# Substitutions in a minibinder against an Aspergillus fumigatus transacetylase

Target, FsC-acetyl coenzyme A-N(2)-transacetylase: MTIKAQPTLHTARLELVPLGHEHREFTMKLDMDPEVMKMVAFGRPFTEDEAIQVHTWLMNCATSVPGFGTWVGFAEGEFVGWWVLAPVPTTENPKSFRTDRTEYGFRVSPKFWGQGYAKEGAREMVRYAFEELGLAEVIGETMTINMASRAVMAGCGLTHVETFFNKYDTPPPGIEEGEVRYSITREEWLRMQKPSMTRSRWFPAFASWLPRLLLSRLWSYIFQGRRLAAGAASP

Starting binder, 69 residues: RRVVPFVEPIRREDDPADRTSFRALLLDADTGEPLGLLAEFIDPSQWYLATYDPETGELTVTAVRRFFR

Structure prediction before any mutation:
């Protein structure tokens, strides 16, 4: 019996491979970039030690719930960013994880901002979560002021369901406006797969049962970090 | 040898349903292999980064806004 593992996934431009130890230099480079880190964590670049901890955490997402984990995206062999399906704690026991929902996240290298990569990868994460993992819900959270991240989530079909306020030991700038949670259920997602555009429907052989090499219908834009912190793709 | 702290959730053997505990491990910074346990603590609501000073043995654990998005 094969234990479920993360598959390699494909979009129009991205090869999304499971995050491995060999990818640490890429994830650390993002996490130590001040423009990437303005809207996350402390609002500053991580030190090397902090970035190692984050890479370890991203690796460990793959052991939380079968099929969850982090993917590294490459375009024509070049590192673009990472996308994660992370565990969601239960409300009764915050350390136990829901198996029916995930929180997605992403971070894109500034070289690739403003070109739709965040959304492209995020849409594939949503498709995979619903079609292959059979989850009931995908959620995303970001700072209220992080308009680019909110646009990516909306572009994946997620809608704003809550604004909330947490306290942090080292609050990032802008956190006083709170944080937002976005969500989409499988039912809502399936309803979106019946679009008025007939061309997307006639790809059934491409999308419905030809898996990794030919999958992905709609994928989203890349927004994480740089564009979310510095504004639009075209300053 | 260079070391870094790492915080992760733990399962309690005496209460397997309790998911409220965390531990801080010391890792080899280059290989990621665990070298030992630094501390155990309970805080179910936060994401954490840690700082460890090997000269003083001081561990500082800081709750952060999540690492991705």

The site spanned a target helix, nearby loops and several strands. Binder strand residues V4, F6 and L49 lay along the helix, between target D49 and W57. The binder's tail, R65 to R69, reached the strands, where the target offered both nonpolar side chains (W82, V84) and acidic ones (E103, E141, E179).

All structures and outcomes here were computational predictions, judged at the interface rather than measured. Each design was built on, and compared with, the best one so far, called the reference. Substitutions always refer to the binder.

## F68->W

The predicted outcome of F68->W was a probable loss of affinity, and the reference stood. In the tail, F68 had nestled against target W57, W82, V84, A86, E103 and G105. With tryptophan, the binder could not be placed reliably, perhaps because the larger ring did not fit.

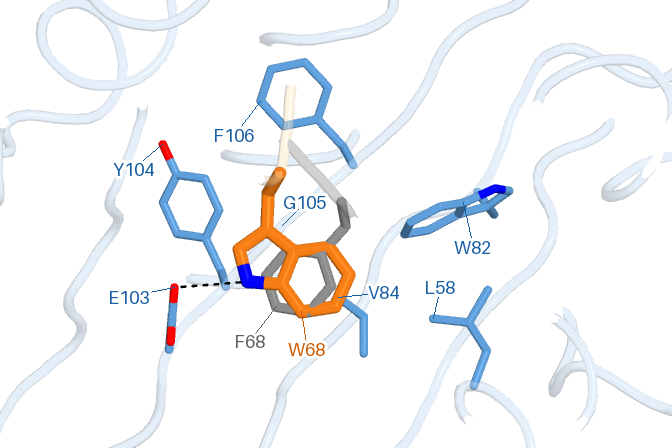
F68->W near target W82, V84 and F106, with the old side chain gray, the new one orange and target residues blue. Throughout, dashed lines are the polar contacts of just the one model drawn; the text follows the consensus of the predictions, so the two can differ.

## R11->Y

Computed against the reference, R11->Y was positive for binding and was carried forward. The loop arginine had made no lasting contact, whereas tyrosine lay against target K95, S96 and F97. The binder shifted, and its R12 and D18 gained backbone hydrogen bonds with target K95. A neutral aromatic ring plausibly suited this lysine and phenylalanine patch better than a positive charge.

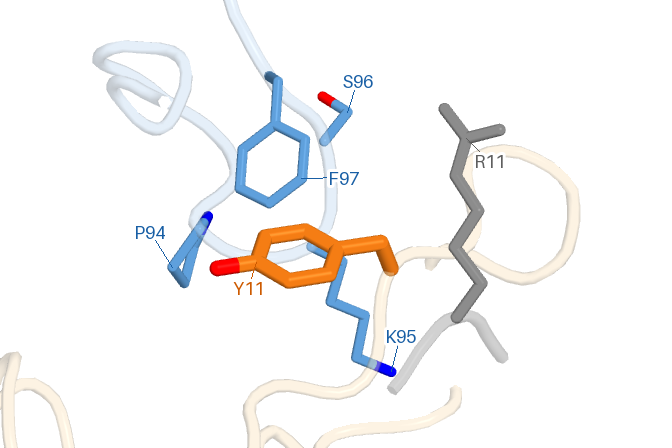
R11->Y beside target K95, S96 and F97, with the old binder overlaid on the new pose.

## Y11->I

Y11->I was predicted to destabilize binding, so tyrosine stayed. Isoleucine still touched target S96 and F97 but not K95. As the binder moved, its R12 and D18 lost their bonds to that lysine, although its E13 gained a salt bridge there. Hydrophobicity alone apparently did not replace the ring.

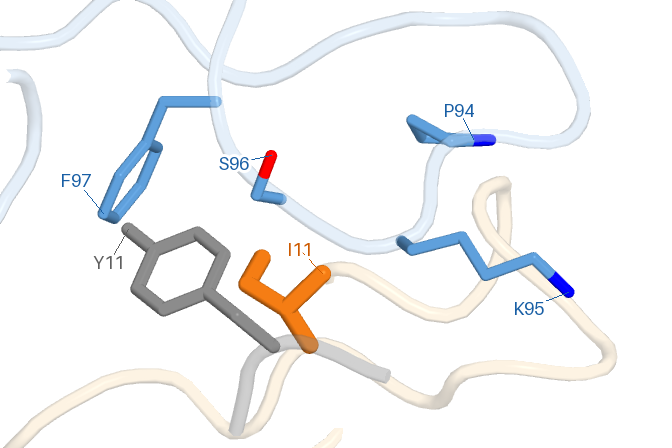
Y11->I beside target K95, S96 and F97.

## Y11->R + F22->H + W47->P + F67->I

Following these substitutions, modelled binding was essentially unaltered, and none was kept. Binder R11 held on to target F97, P47 still met target W57, and H22 made no stable contact. In the tail, F67 had only grazed the target, while I67 settled against target F46, V54 and W57. That packing may have offset the loss of tyrosine, but the effects were not separated.

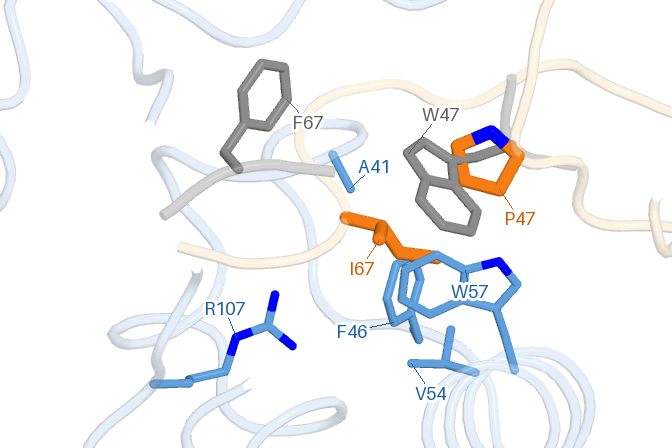
F67->I and W47->P near target F46, V54 and W57, with the old binder overlaid on the new pose.

## F6->L + R12->V + L49->R + R65->N

Predicted affinity declined steeply with this set, which was discarded. No dependable bound arrangement emerged. In the reference, binder F6 had covered target Q53, T56 and W57, binder L49 had met target F42 and F46, and binder R65 had paired with target E179. Placing a charge against those phenylalanines may have been costly, though no single substitution could be blamed.

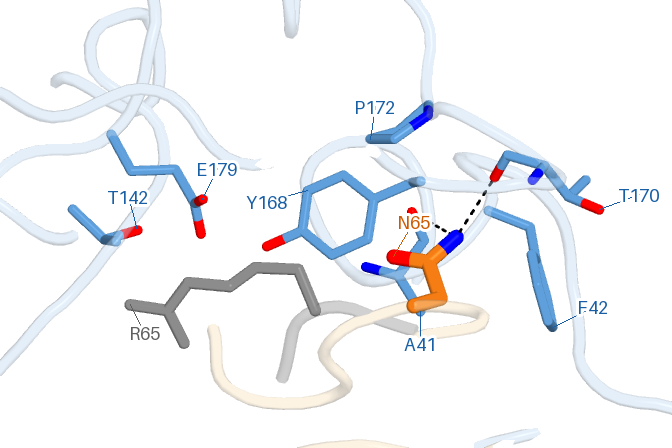
R65->N near target A41, Y168 and E179.

## F67->P

F67->P made little difference to predicted complex formation and was not adopted. Proline replaced glancing contacts with packing against target V54 and W57 and a backbone hydrogen bond to target R107. The binder shifted, however, and its R12 lost a hydrogen bond with target K95. Gains and losses seemed to cancel.

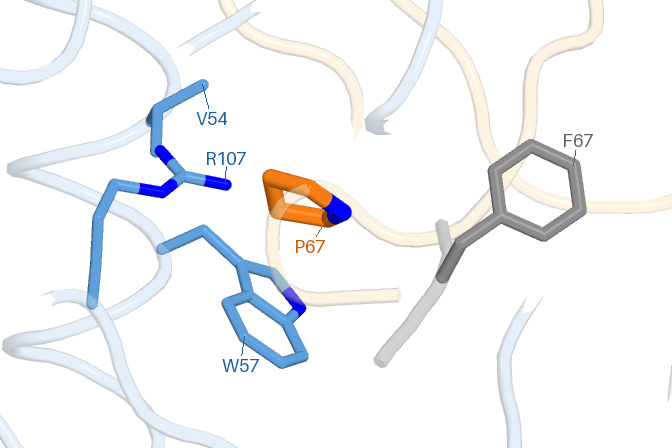
F67->P near target V54, W57 and R107, with the old binder overlaid on the new pose.

## R65->M

For R65->M, the prediction was a loss of affinity, leaving the reference unchanged. Methionine found nonpolar partners in target A41, M143, Y168 and P172, but gave up the salt bridge to target E179. Binder Y11 also slipped off target K95 and S96. In this background, the new packing apparently did not cover the losses.

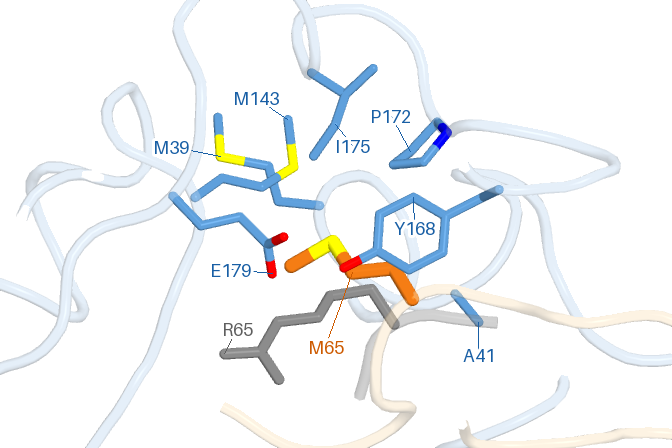
R65->M among target A41, M143, Y168 and P172.

## W47->H

Relative to the reference, W47->H was computed to be negative for binding and was dropped. The loop tryptophan had rested against target W57, and with histidine the binder's placement became uncertain. The smaller, more polar ring may have been a poor partner there. Size alone seemed an unlikely explanation, since proline had kept this contact in an earlier combination.

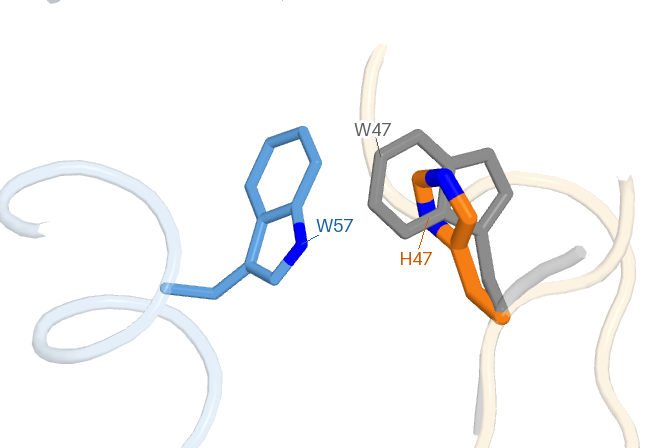
W47->H beside target W57.

## R65->A

R65->A was modelled as destabilizing for binding, so arginine remained. Alanine touched target A41, Y168 and P172 but could not pair with target E179. The binder moved, and its V4 and F6 lost contact with target Q53. As with methionine, removing this charge without other changes appeared costly.

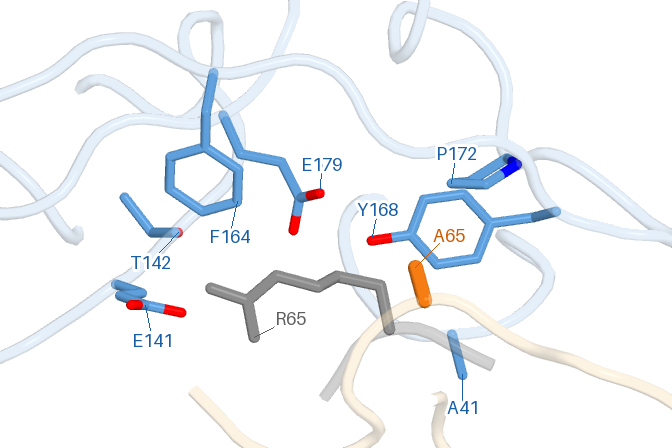
R65->A near target A41, Y168, P172 and E179.

## D18->W + T62->R + F67->Y + R69->M

After these substitutions, predicted binding was reduced, and the set was rejected. Binder D18 had formed a salt bridge with target K95, while binder T62 had touched target F42 and binder R69 had lain against target F106 and R107. The new complex was too uncertain to show which change mattered.

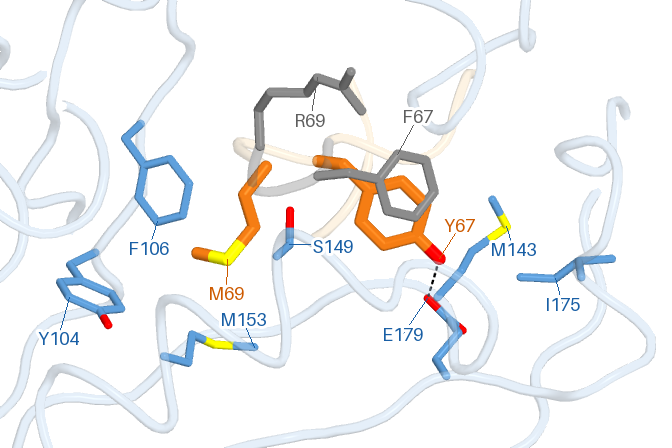
F67->Y and R69->M near target Y104, F106 and M143.

## D30->L + R65->I + R66->Y + F68->M

Expected affinity fell far below the reference with this combination, which was set aside. It yielded no trustworthy binding geometry. The tail lost two arginines near the target's glutamates, along with the ring that had lain against target E103, Y104 and G105. Poorer charge and shape matching were plausible causes, though neither was isolated.

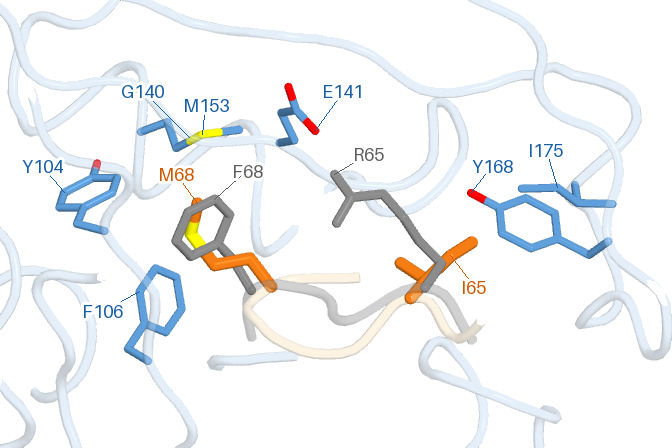
F68->M and R65->I near target Y104, F106, E141 and Y168.

## R1->E + I42->E + R65->M + F67->P

This combination brought a predicted gain in complex formation and became the reference. Binder M65 lay against target M143, Y168, P172 and E179. Binder P67 met target F46 and V54, and its backbone hydrogen-bonded to target R107. Neither new glutamate, E1 at the terminus or E42 in a strand, contacted the target consistently.

Alone, R65->M had been unfavorable and F67->P neutral. The benefit could have come from their pairing or from the glutamates, and the contacts did not settle which.

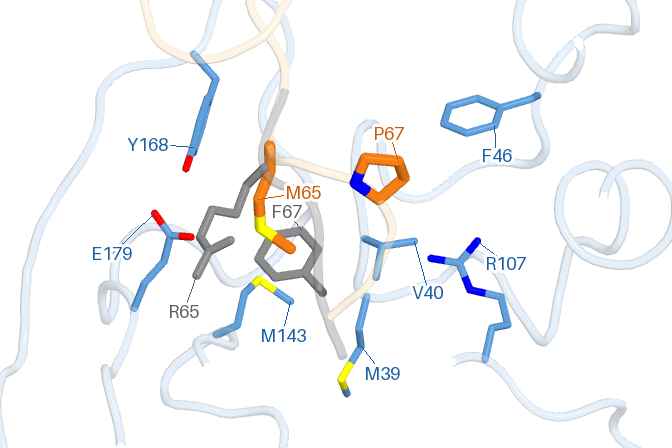
R65->M and F67->P near target F46, R107, M143 and Y168.

## A17->P

The predicted outcome of A17->P was a large gain of affinity, and it was carried forward. Alanine had made no lasting contact, and proline only brushed target K95. The binder shifted, however, giving its P16 a backbone hydrogen bond to that lysine and bringing its V64 against target A41. Proline may have stiffened the loop in a favorable shape.

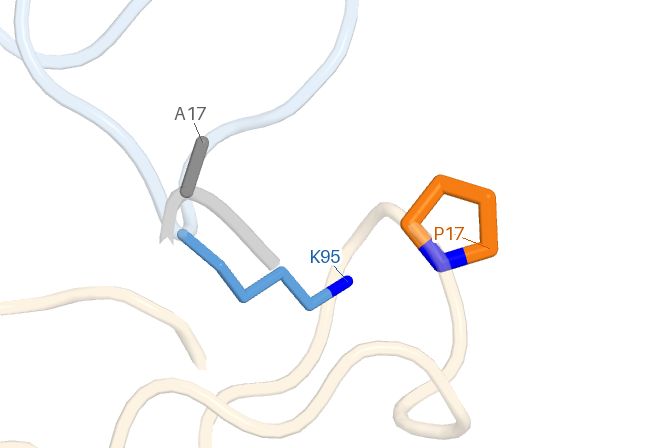
A17->P beside target K95, with the old binder overlaid on the new pose.

## A63->R

Computed against the reference, A63->R was strongly negative for binding and was not kept. This strand position retained its backbone hydrogen bonds with target D169 and even added a salt bridge to it, so local contacts did not explain the result. Farther away, binder Y11 and P16 lost their hold on target K95, which may have contributed.

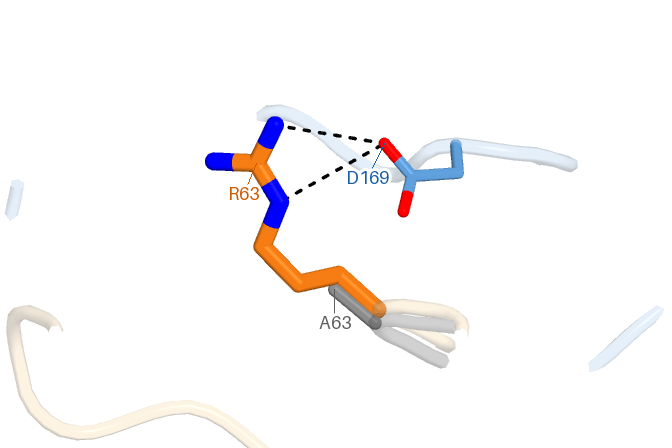
A63->R beside target D169.

## R69->K

R69->K was predicted to be severely destabilizing for binding, so arginine stayed. The terminal arginine had formed salt bridges with target E103, E141 and E179. Lysine kept the latter two but missed E103, and binder V64 and M65 lost interactions with target A41. Arginine's broad guanidinium group probably spanned the acidic cluster better than a single amine.

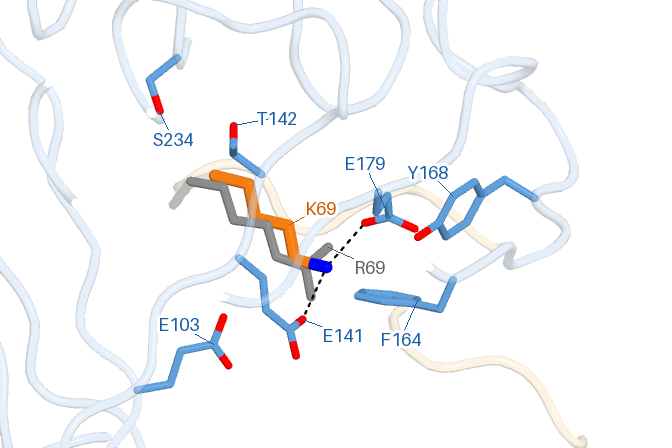
R69->K among target E103, E141 and E179.

## R1->E + R11->Y + A17->P + I42->E + R65->M + F67->P

The best design overall carried these substitutions and was predicted to bind far better than the starting binder.

Final binder: ERVVPFVEPIYREDDPPDRTSFRALLLDADTGEPLGLLAEFEDPSQWYLATYDPETGELTVTAVMRPFR

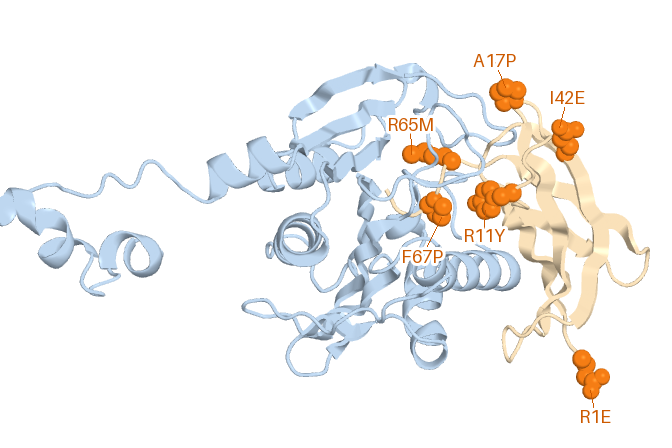
The final complex, with the target pale blue, the binder pale orange and side chains that differ from the start as orange spheres.

## What the predictions favored

The predictions favored a tail matched to the target's mixed acidic and nonpolar surface: arginines at binder positions 66 and 69 for the glutamates, and phenylalanine at 68 for target W57, W82 and V84. Hydrophobic binder residues V4, F6, W47 and L49 covered the target helix, while the backbone of a small residue at 63 paired with target D169. Near the target's K95 loop, the models preferred tyrosine at binder position 11 and proline at 17. Binder M65 and P67 were favored only together with E1 and E42.

The predictions argued against lysine at 69, arginine at 63, histidine at 47, isoleucine at 11, replacing binder R65 on its own, and probably tryptophan at 68. Neither conserving a charge nor adding a salt bridge guaranteed better predicted binding.